Nanobody design against a Formicidae DUF4806 domain-containing protein

Target sequence: MFNNRLEDINVRRQFMKKMAQFGGDTVAKLVKNIMLETIGYEVAAAYTWTGQKKRLSFKTSKLADTIIAIILKKKDTTTITEVEGCIQEWLRRSGDRKRGLNK

Starting nanobody, numbered sequentially along the chain: QVQLVESGGGLVQAGGSLRLSCAASRSIFRRYIMGWYRQAPGKQRELVADILILGSAAYADSVKGRFTIARDNAKNTAYLQMNSLKPEDTAVYYCNAEQFGYNTEELWGQGTQVTVSS

Backbone model:
Amino acid sequence: MFNNRLEDINVRRQFMKKMAQFGGDTVAKLVKNIMLETIGYEVAAAYTWTGQKKRLSFKTSKLADTIIAIILKKKDTTTITEVEGCIQEWLRRSGDRKRGLNK
Amino acid sequence: QVQLVESGGGLVQAGGSLRLSCAASRSIFRRYIMGWYRQAPGKQRELVADILILGSAAYADSVKGRFTIARDNAKNTAYLQMNSLKPEDTAVYYCNAEQFGYNTEELWGQGTQVTVSS
Repeated sequence: MFNNRLEDINVRRQFMKKMAQFGGDTVAKLVKNIMLETIGYEVAAAYTWTGQKKRLSFKTSKLADTIIAIILKKKDTTTITEVEGCIQEWLRRSGDRKRGLNK
Repeated sequence: QVQLVESGGGLVQAGGSLRLSCAASRSIFRRYIMGWYRQAPGKQRELVADILILGSAAYADSVKGRFTIARDNAKNTAYLQMNSLKPEDTAVYYCNAEQFGYNTEELWGQGTQVTVSS
């Protein structure tokens, strides 16, 4: 994961420009597409939104902030809270799949 | 309409510090990516720091470790703390806000002069 590289302004801006090219009809679909391209399902299973149950917190990562900024720019009617909720739900489903829970 | 007003520039000796402020006129400040650019005479404007929605900051290599960007959503203000200033930091510094949702136009302040003497 290149979370520390997102402290470099040129790297972050190029990353944001590249990720802004992804499509998605809804906030949820756009979240899914960006999360798969950036961390994928296996890495995502190590995270929860707030870092519950000895997992890592995604909310405090530079990557999470970058993803929120991209989605807010692409979806003018959404809110920060809605985007956060979509990320949290996507992360939860990744954890449920690893635990073998049926949805 | 959001308006940005910079302050805190001035003349300082090398090794000194300045703190720039950028006050936004509207409460929707928290949806903006806030940034500081600088432009020295005869050079292109360059991005030196920005800060995202949840507070993640990024810096140009030339200022990393010396400059710190911060935001205060309650005051609708972004700050640039500039330490260990060098003569090559001399420039007009511009605050920038990227609007979300409706257009691609960025908002710019009028600029504040920072002059670092050797």

All structures and binding effects here are computed predictions, and experiments might show otherwise.

1. Ser56→Asn + Phe100→Leu + Tyr102→Leu. In the starting binder, the first parent, Ser56 (CDR2) hydrogen-bonds to target Arg12 and Asp65. In CDR3, Phe100 rests against target Leu72 and Lys73, and Tyr102 grazes target Asp76. Predicted affinity is essentially unchanged, so the parent stays. Asn56 keeps the serine's contacts, Leu100 covers a similar patch, and Leu102 gains a backbone hydrogen bond with target Asp76, to no evident benefit.

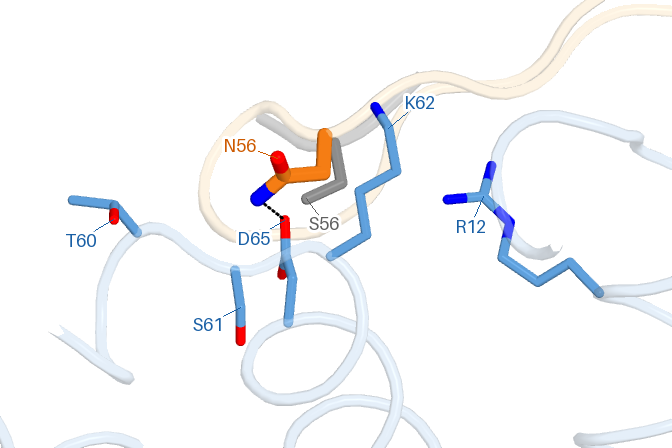
Ser56→Asn, with the old side chain gray, the new one orange, and target residues including Arg12, Lys62 and Asp65 blue. Here and below, any dashes link polar atoms that lie close in one sampled model; the description keeps to bonds found in a majority of the models.

2. Ile33→Leu + Leu54→Val + Tyr59→Arg. Ile33 (CDR1) brushes target Arg13, Met16 and Ala69. In CDR2, Leu54 contacts target Asp65 and Ile68, while Tyr59 pairs backbone to backbone with target Glu7 and Ile9. Predicted affinity decreases, and the variant is dropped. Arg59 preserves the pairing, but binder positions 53 and 54 lose their backbone hydrogen bonds to Asp65, a plausible cause.

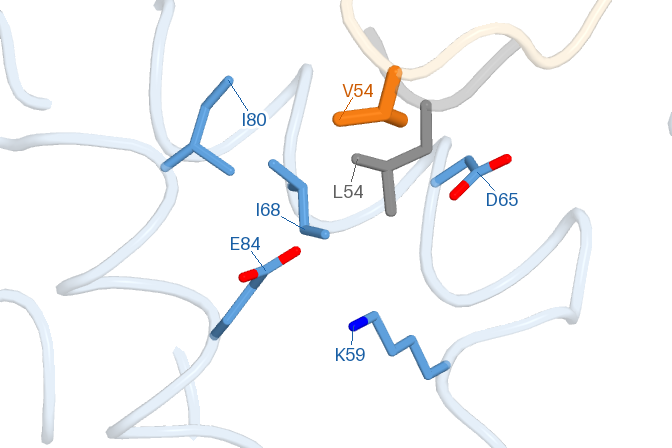
Leu54→Val beside target Asp65, Ile68 and Ile80.

3. Arg31→Ser + Ile33→Thr + Ser56→Gly. Arg31 (CDR1) hydrogen-bonds to the backbone of target Thr78, Ile33 makes only glancing contacts, and Ser56 bonds to target Arg12 and Asp65. The set is predicted to diminish binding sharply and is discarded. No reliable complex emerges, perhaps because two hydrogen-bonding side chains disappear together.

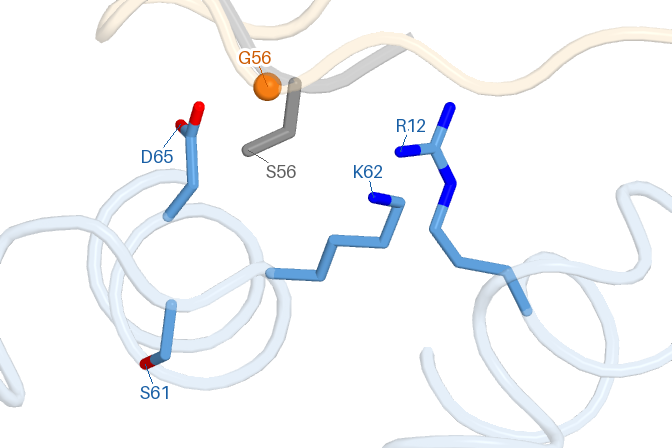
Ser56→Gly near target Arg12, Lys62 and Asp65.

4. Ile53→Pro + Phe100→Tyr + Tyr102→Asp. Ile53 (CDR2) lies against target Ala69, Leu72 and Ile80, with a backbone bond to target Asp65. Phe100 meets target Leu72 and Lys73, and Tyr102 skims target Asp76. Predicted affinity increases, making this the parent. Pro53 retains the Ala69 and Leu72 contacts, Tyr100 leans on Lys73, and Asp102 grazes target Lys74. Binder Glu98 gains a salt bridge to Lys73. That bridge or a proline-stiffened loop may outweigh the lost backbone bond.

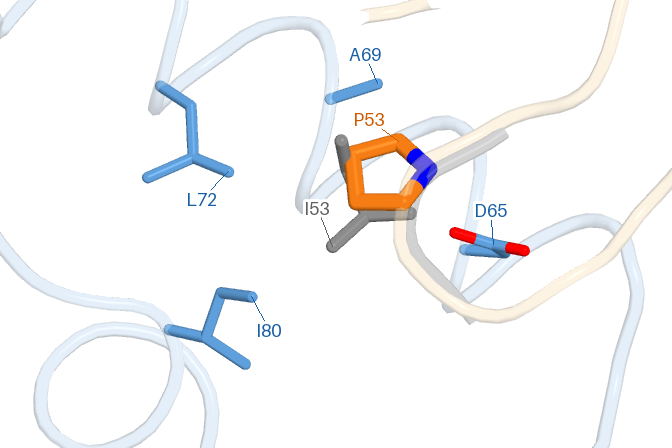
Ile53→Pro with target Asp65, Ala69, Leu72 and Ile80.

5. Ile33→Phe + Ala58→Phe + Tyr100→Phe. Ile33 now sits against target Ala69, Ala58 (CDR2) against target Glu7 and Ile9, and Tyr100 against target Lys73. The parent stays, as predicted affinity decreases. Phe58 additionally reaches target Leu6, Arg12 and Lys62, Phe33 reaches Lys73, and Phe100 moves to target Leu72. However, binder Arg31 and Asp50 lose hydrogen bonds, suggesting that the added bulk disturbs the fit elsewhere.

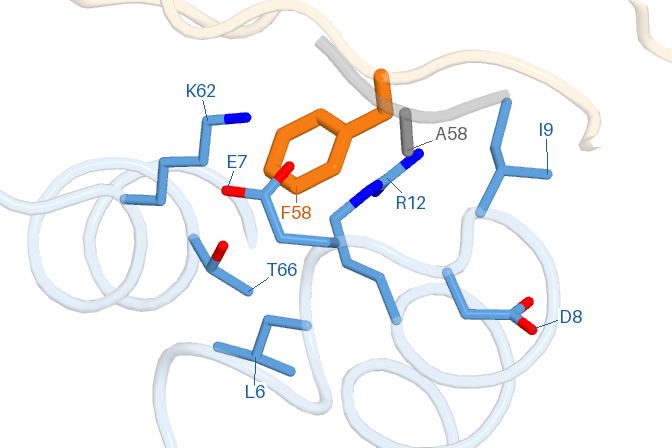
Ala58→Phe among target Leu6, Glu7, Ile9, Arg12 and Lys62.

6. Arg30→Ser + Asp50→Ile + Gln99→His. Asp50 (CDR2) touches target Ile9 and forms salt bridges with target Arg12 and Arg13. Arg30 (CDR1) brushes target Ile80, and Gln99 (CDR3) has no stable partner. This variant is predicted to boost binding and becomes the parent. Ile50 keeps the Ile9 contact without the bridges, while Arg12 gains contacts with binder Ala57 and Ala58. Ser30 and His99 add none, so a better hydrophobic match to Ile9 is a possible explanation.

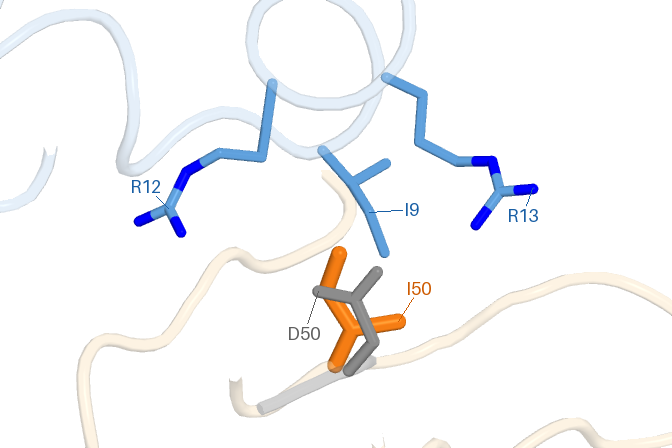
Asp50→Ile facing target Ile9, Arg12 and Arg13.

7. Ile33→Thr + Ile50→Asp. These isoleucines contact target Ala69 and Ile9, respectively. Predicted affinity decreases, and both are retained. Asp50 restores its salt bridges, but target Arg12 releases binder Ala57 and Ala58, and Thr33 hardly reaches Ala69. Nonpolar packing appears more useful here than charge pairing, though either substitution could be responsible.

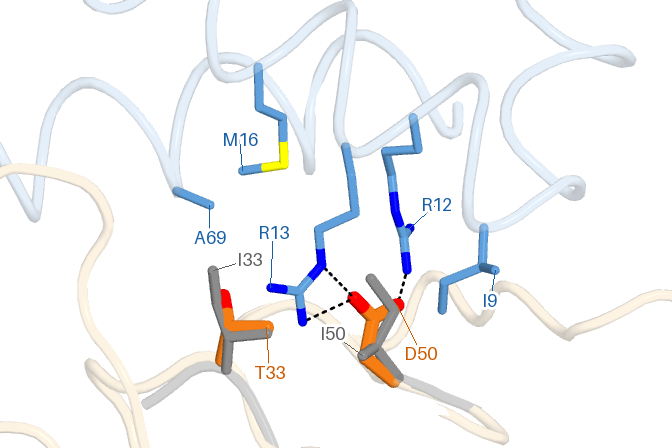
Ile50→Asp + Ile33→Thr with target Ile9, Arg12, Arg13 and Ala69.

8. Leu52→Ile + Leu54→Tyr. Leu52 (CDR2) nestles among target Arg12, Asp65, Thr66 and Ala69, while Leu54 meets target Asp65, Ile68 and Ile80. A large decrease in predicted affinity leaves the parent in place. The binder's position becomes uncertain. Branching near the backbone at 52, or a ring at 54, may fit poorly against the target helix.

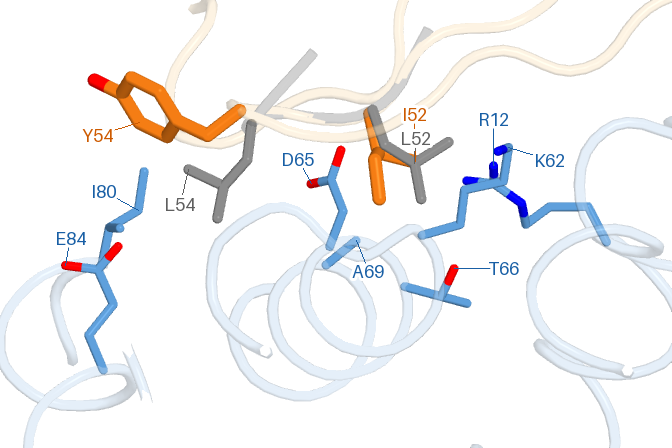
Leu52→Ile + Leu54→Tyr, overlaid on the parent's pose, near target Arg12, Asp65, Ala69 and Ile80.

9. Arg31→Ser + Leu54→Phe + Tyr59→Asn. The original residues hydrogen-bond to target Thr78, Asp65 and the Glu7/Ile9 backbone, respectively. Predicted affinity decreases steeply, and nothing is kept. There is no dependable structure to interpret, although the loss of Arg31 echoes variant 3 and the aromatic at 54 echoes variant 8.

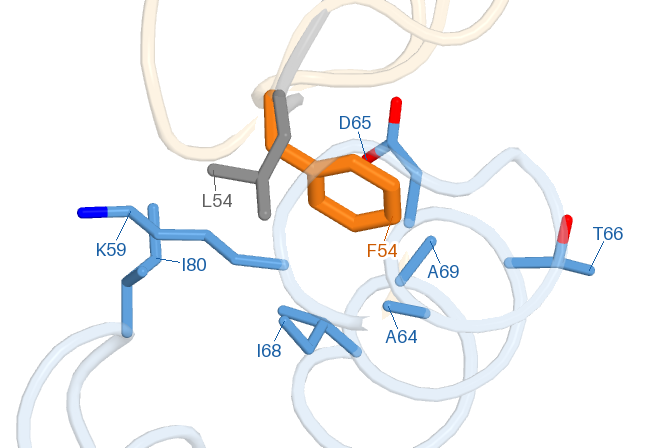
Leu54→Phe, overlaid on the parent's pose, beside target Asp65, Ile68 and Ile80.

10. Ala57→Glu + Glu98→Trp. Ala57 (CDR2) has a backbone hydrogen bond with target Arg12, and Glu98 (CDR3) a salt bridge with target Arg13. The pair is predicted to diminish binding greatly and is set aside. The binder cannot be placed reliably. Removing the bridge is a plausible cause, but Glu57 may contribute.

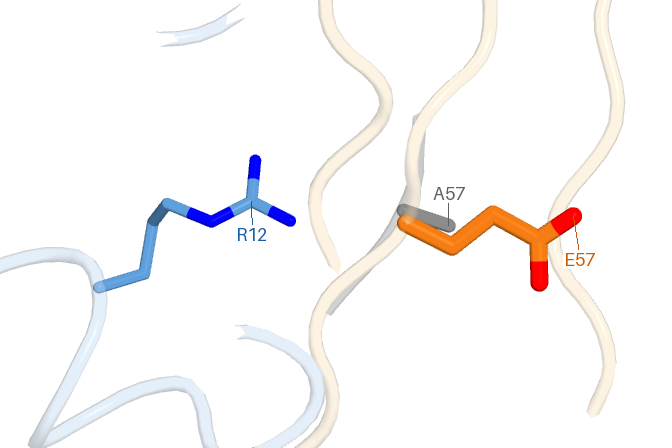
Ala57→Glu next to target Arg12.

11. Ile33→Asn + Leu52→Phe + Pro53→Asp. All three parent residues touch target Ala69, and Pro53 also meets target Leu72. Predicted affinity decreases markedly, so the parent stands. The binder shifts: Asn33 disengages, Phe52 lies against target Arg12, Arg13 and Met16, and Asp53 pairs with target Lys73. Binder Arg31 and Leu54 lose their hydrogen bonds, probably because the nonpolar cluster around Ala69 no longer holds the loops in register.

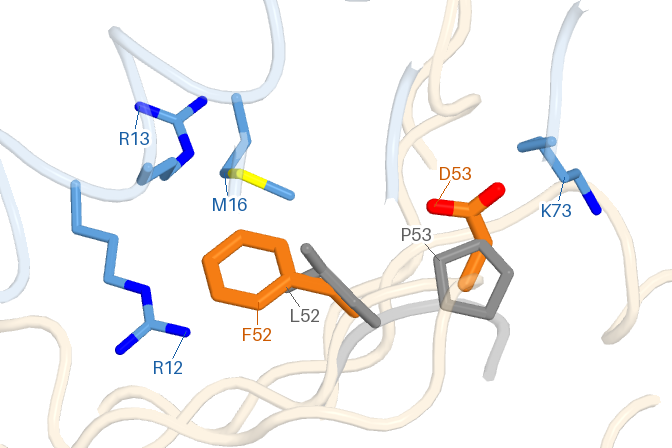
Leu52→Phe + Pro53→Asp, with the parent overlaid on the variant's pose, near target Arg12, Arg13, Met16 and Lys73.

12. Gly101→Ala + Asp102→Phe. In CDR3, Gly101 skims target Lys73 and Asp76, and Asp102 sits near that same negatively charged Asp76. Predicted affinity holds about level, and the parent is kept. Phe102 reaches target Met16, Ala20, Ile70 and Lys73, but Ala101 has no lasting contact and binder Tyr100 leaves Lys73. Gains and losses may cancel.

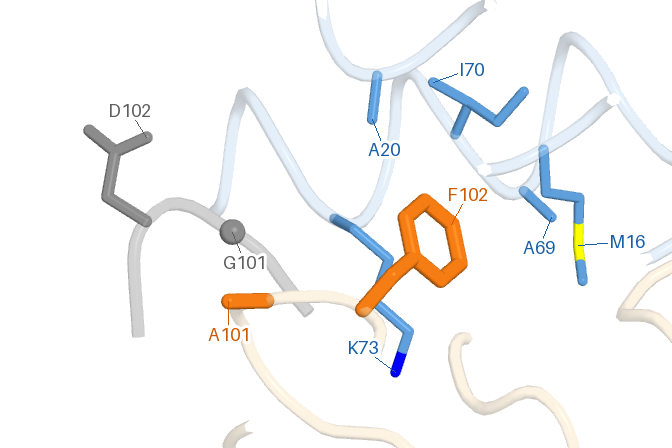
Gly101→Ala + Asp102→Phe, with the parent overlaid on the variant's pose, near target Met16, Ala20, Ile70 and Lys73.

13. Ala58→Thr + Asp102→Thr. Ala58 fits against target Glu7, Ile9 and Arg12, while Asp102 neighbors target Asp76. The variant is predicted to diminish binding severely and is dropped. No trustworthy arrangement is found. Since position 102 accepts varied side chains, crowding by the branched Thr58 seems the likelier cause.

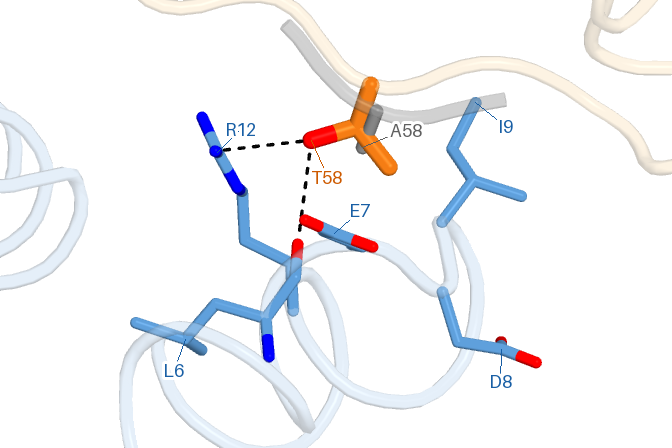
Ala58→Thr among target Glu7, Ile9 and Arg12.

14. His99→Gln + Asp102→Tyr. His99 lacks a steady partner, and Asp102 lies near target Asp76. Restoring these starting residues leaves predicted affinity about the same, and the parent remains. Neither engages the target, suggesting that positions 102 and 99 contribute little to the gains in variants 4 and 6.

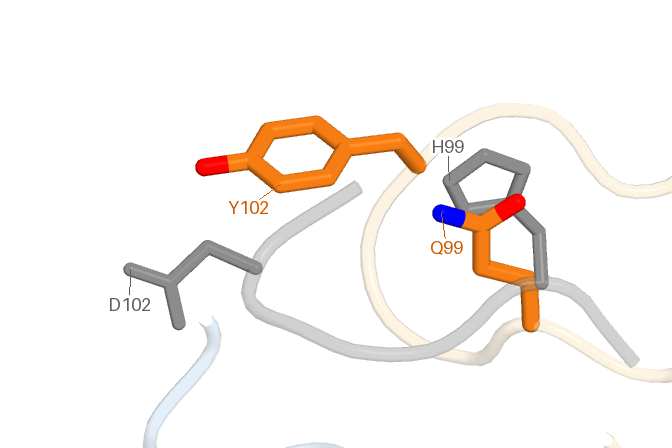
His99→Gln + Asp102→Tyr, with the parent overlaid on the variant's pose and no target residue close enough to draw.

15. Tyr100→Ser + Glu106→Asp. Tyr100 rests on target Lys73, while Glu106 (CDR3) makes no persistent contact. Predicted affinity increases, and both substitutions carry forward. Ser100 hydrogen-bonds to target Asp76, whereas Asp106 stays unengaged. A small polar residue may suit this charged patch better than a ring, though it is not tested alone.

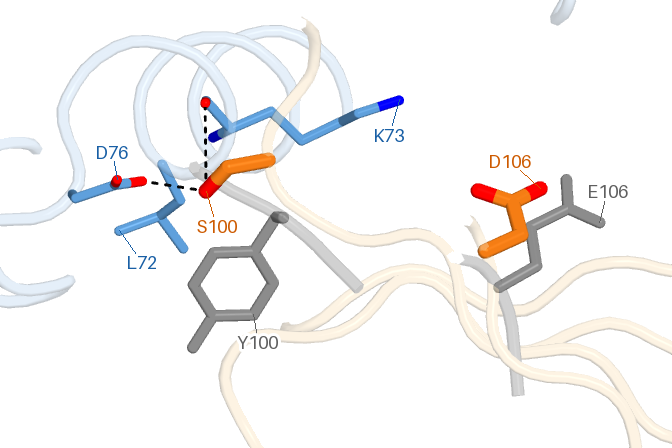
Tyr100→Ser + Glu106→Asp with target Leu72, Lys73 and Asp76.

16. Pro53→Tyr + Tyr59→Pro + Glu98→Tyr. Pro53 contacts target Ala69 and Leu72, Tyr59 pairs with the target backbone at Glu7 and Ile9, and Glu98 bridges target Arg13 and Lys73. Predicted affinity decreases sharply, and the parent is retained. The model settles on no clear complex. Proline's missing backbone NH at 59, the lost charge at 98 and the bulk at 53 could each contribute.

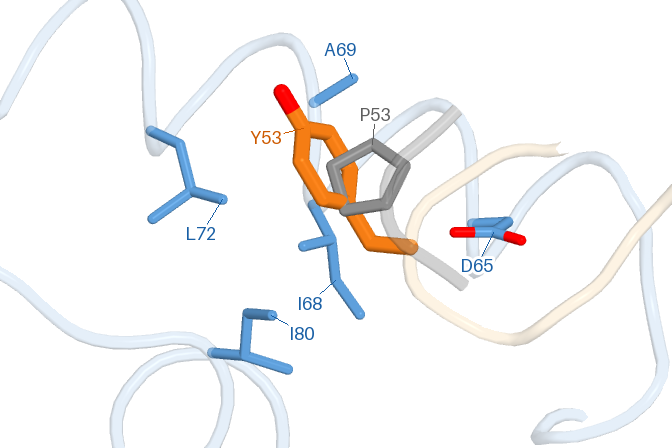
Pro53→Tyr beside target Asp65, Ala69, Leu72 and Ile80.

The best design is variant 15, with predicted affinity far above the start. It carries Arg30→Ser + Asp50→Ile + Ile53→Pro + Gln99→His + Phe100→Ser + Tyr102→Asp + Glu106→Asp.

Final sequence: QVQLVESGGGLVQAGGSLRLSCAASRSIFSRYIMGWYRQAPGKQRELVAIILPLGSAAYADSVKGRFTIARDNAKNTAYLQMNSLKPEDTAVYYCNAEHSGDNTEDLWGQGTQVTVSS

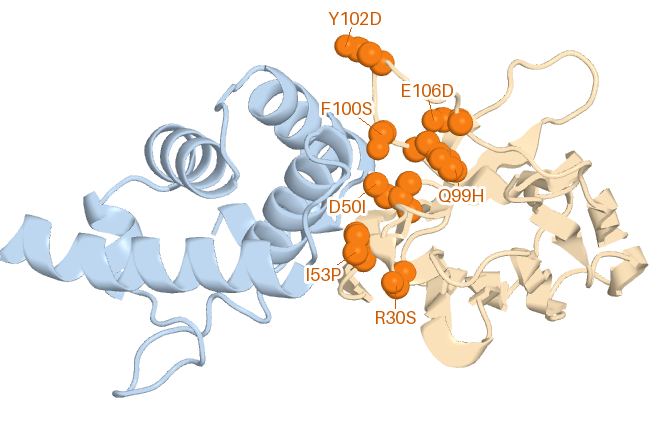
The final complex, with the target pale blue, the binder pale orange, and side chains that differ from the start as orange spheres.

The predictions favor an interface centered on CDR2. Binder residues 54–56 hydrogen-bond to target Asp65, Ser56 and Ala57 hold target Arg12, and the backbone at 59 pairs with target Glu7 and Ile9. Nonpolar side chains of modest size surround these bonds: Ile50 and Ala58 against target Ile9, Leu54 against target Ile68, and Ile33, Leu52 and Pro53 around target Ala69. The favored polar partners are Arg31 for the target backbone around Thr78, Glu98 for target Arg13 and Lys73, and Ser100 for target Asp76. Binder positions 99 and 102 appear permissive.

Because substitutions come in groups, individual preferences remain inferences. The predictions argue against aromatics at binder positions 52–54, enlarging Ala58, making Ile33 polar, and removing Arg31 or Glu98. They also disfavor extra packing or salt bridges that come at the expense of the existing hydrogen-bond network.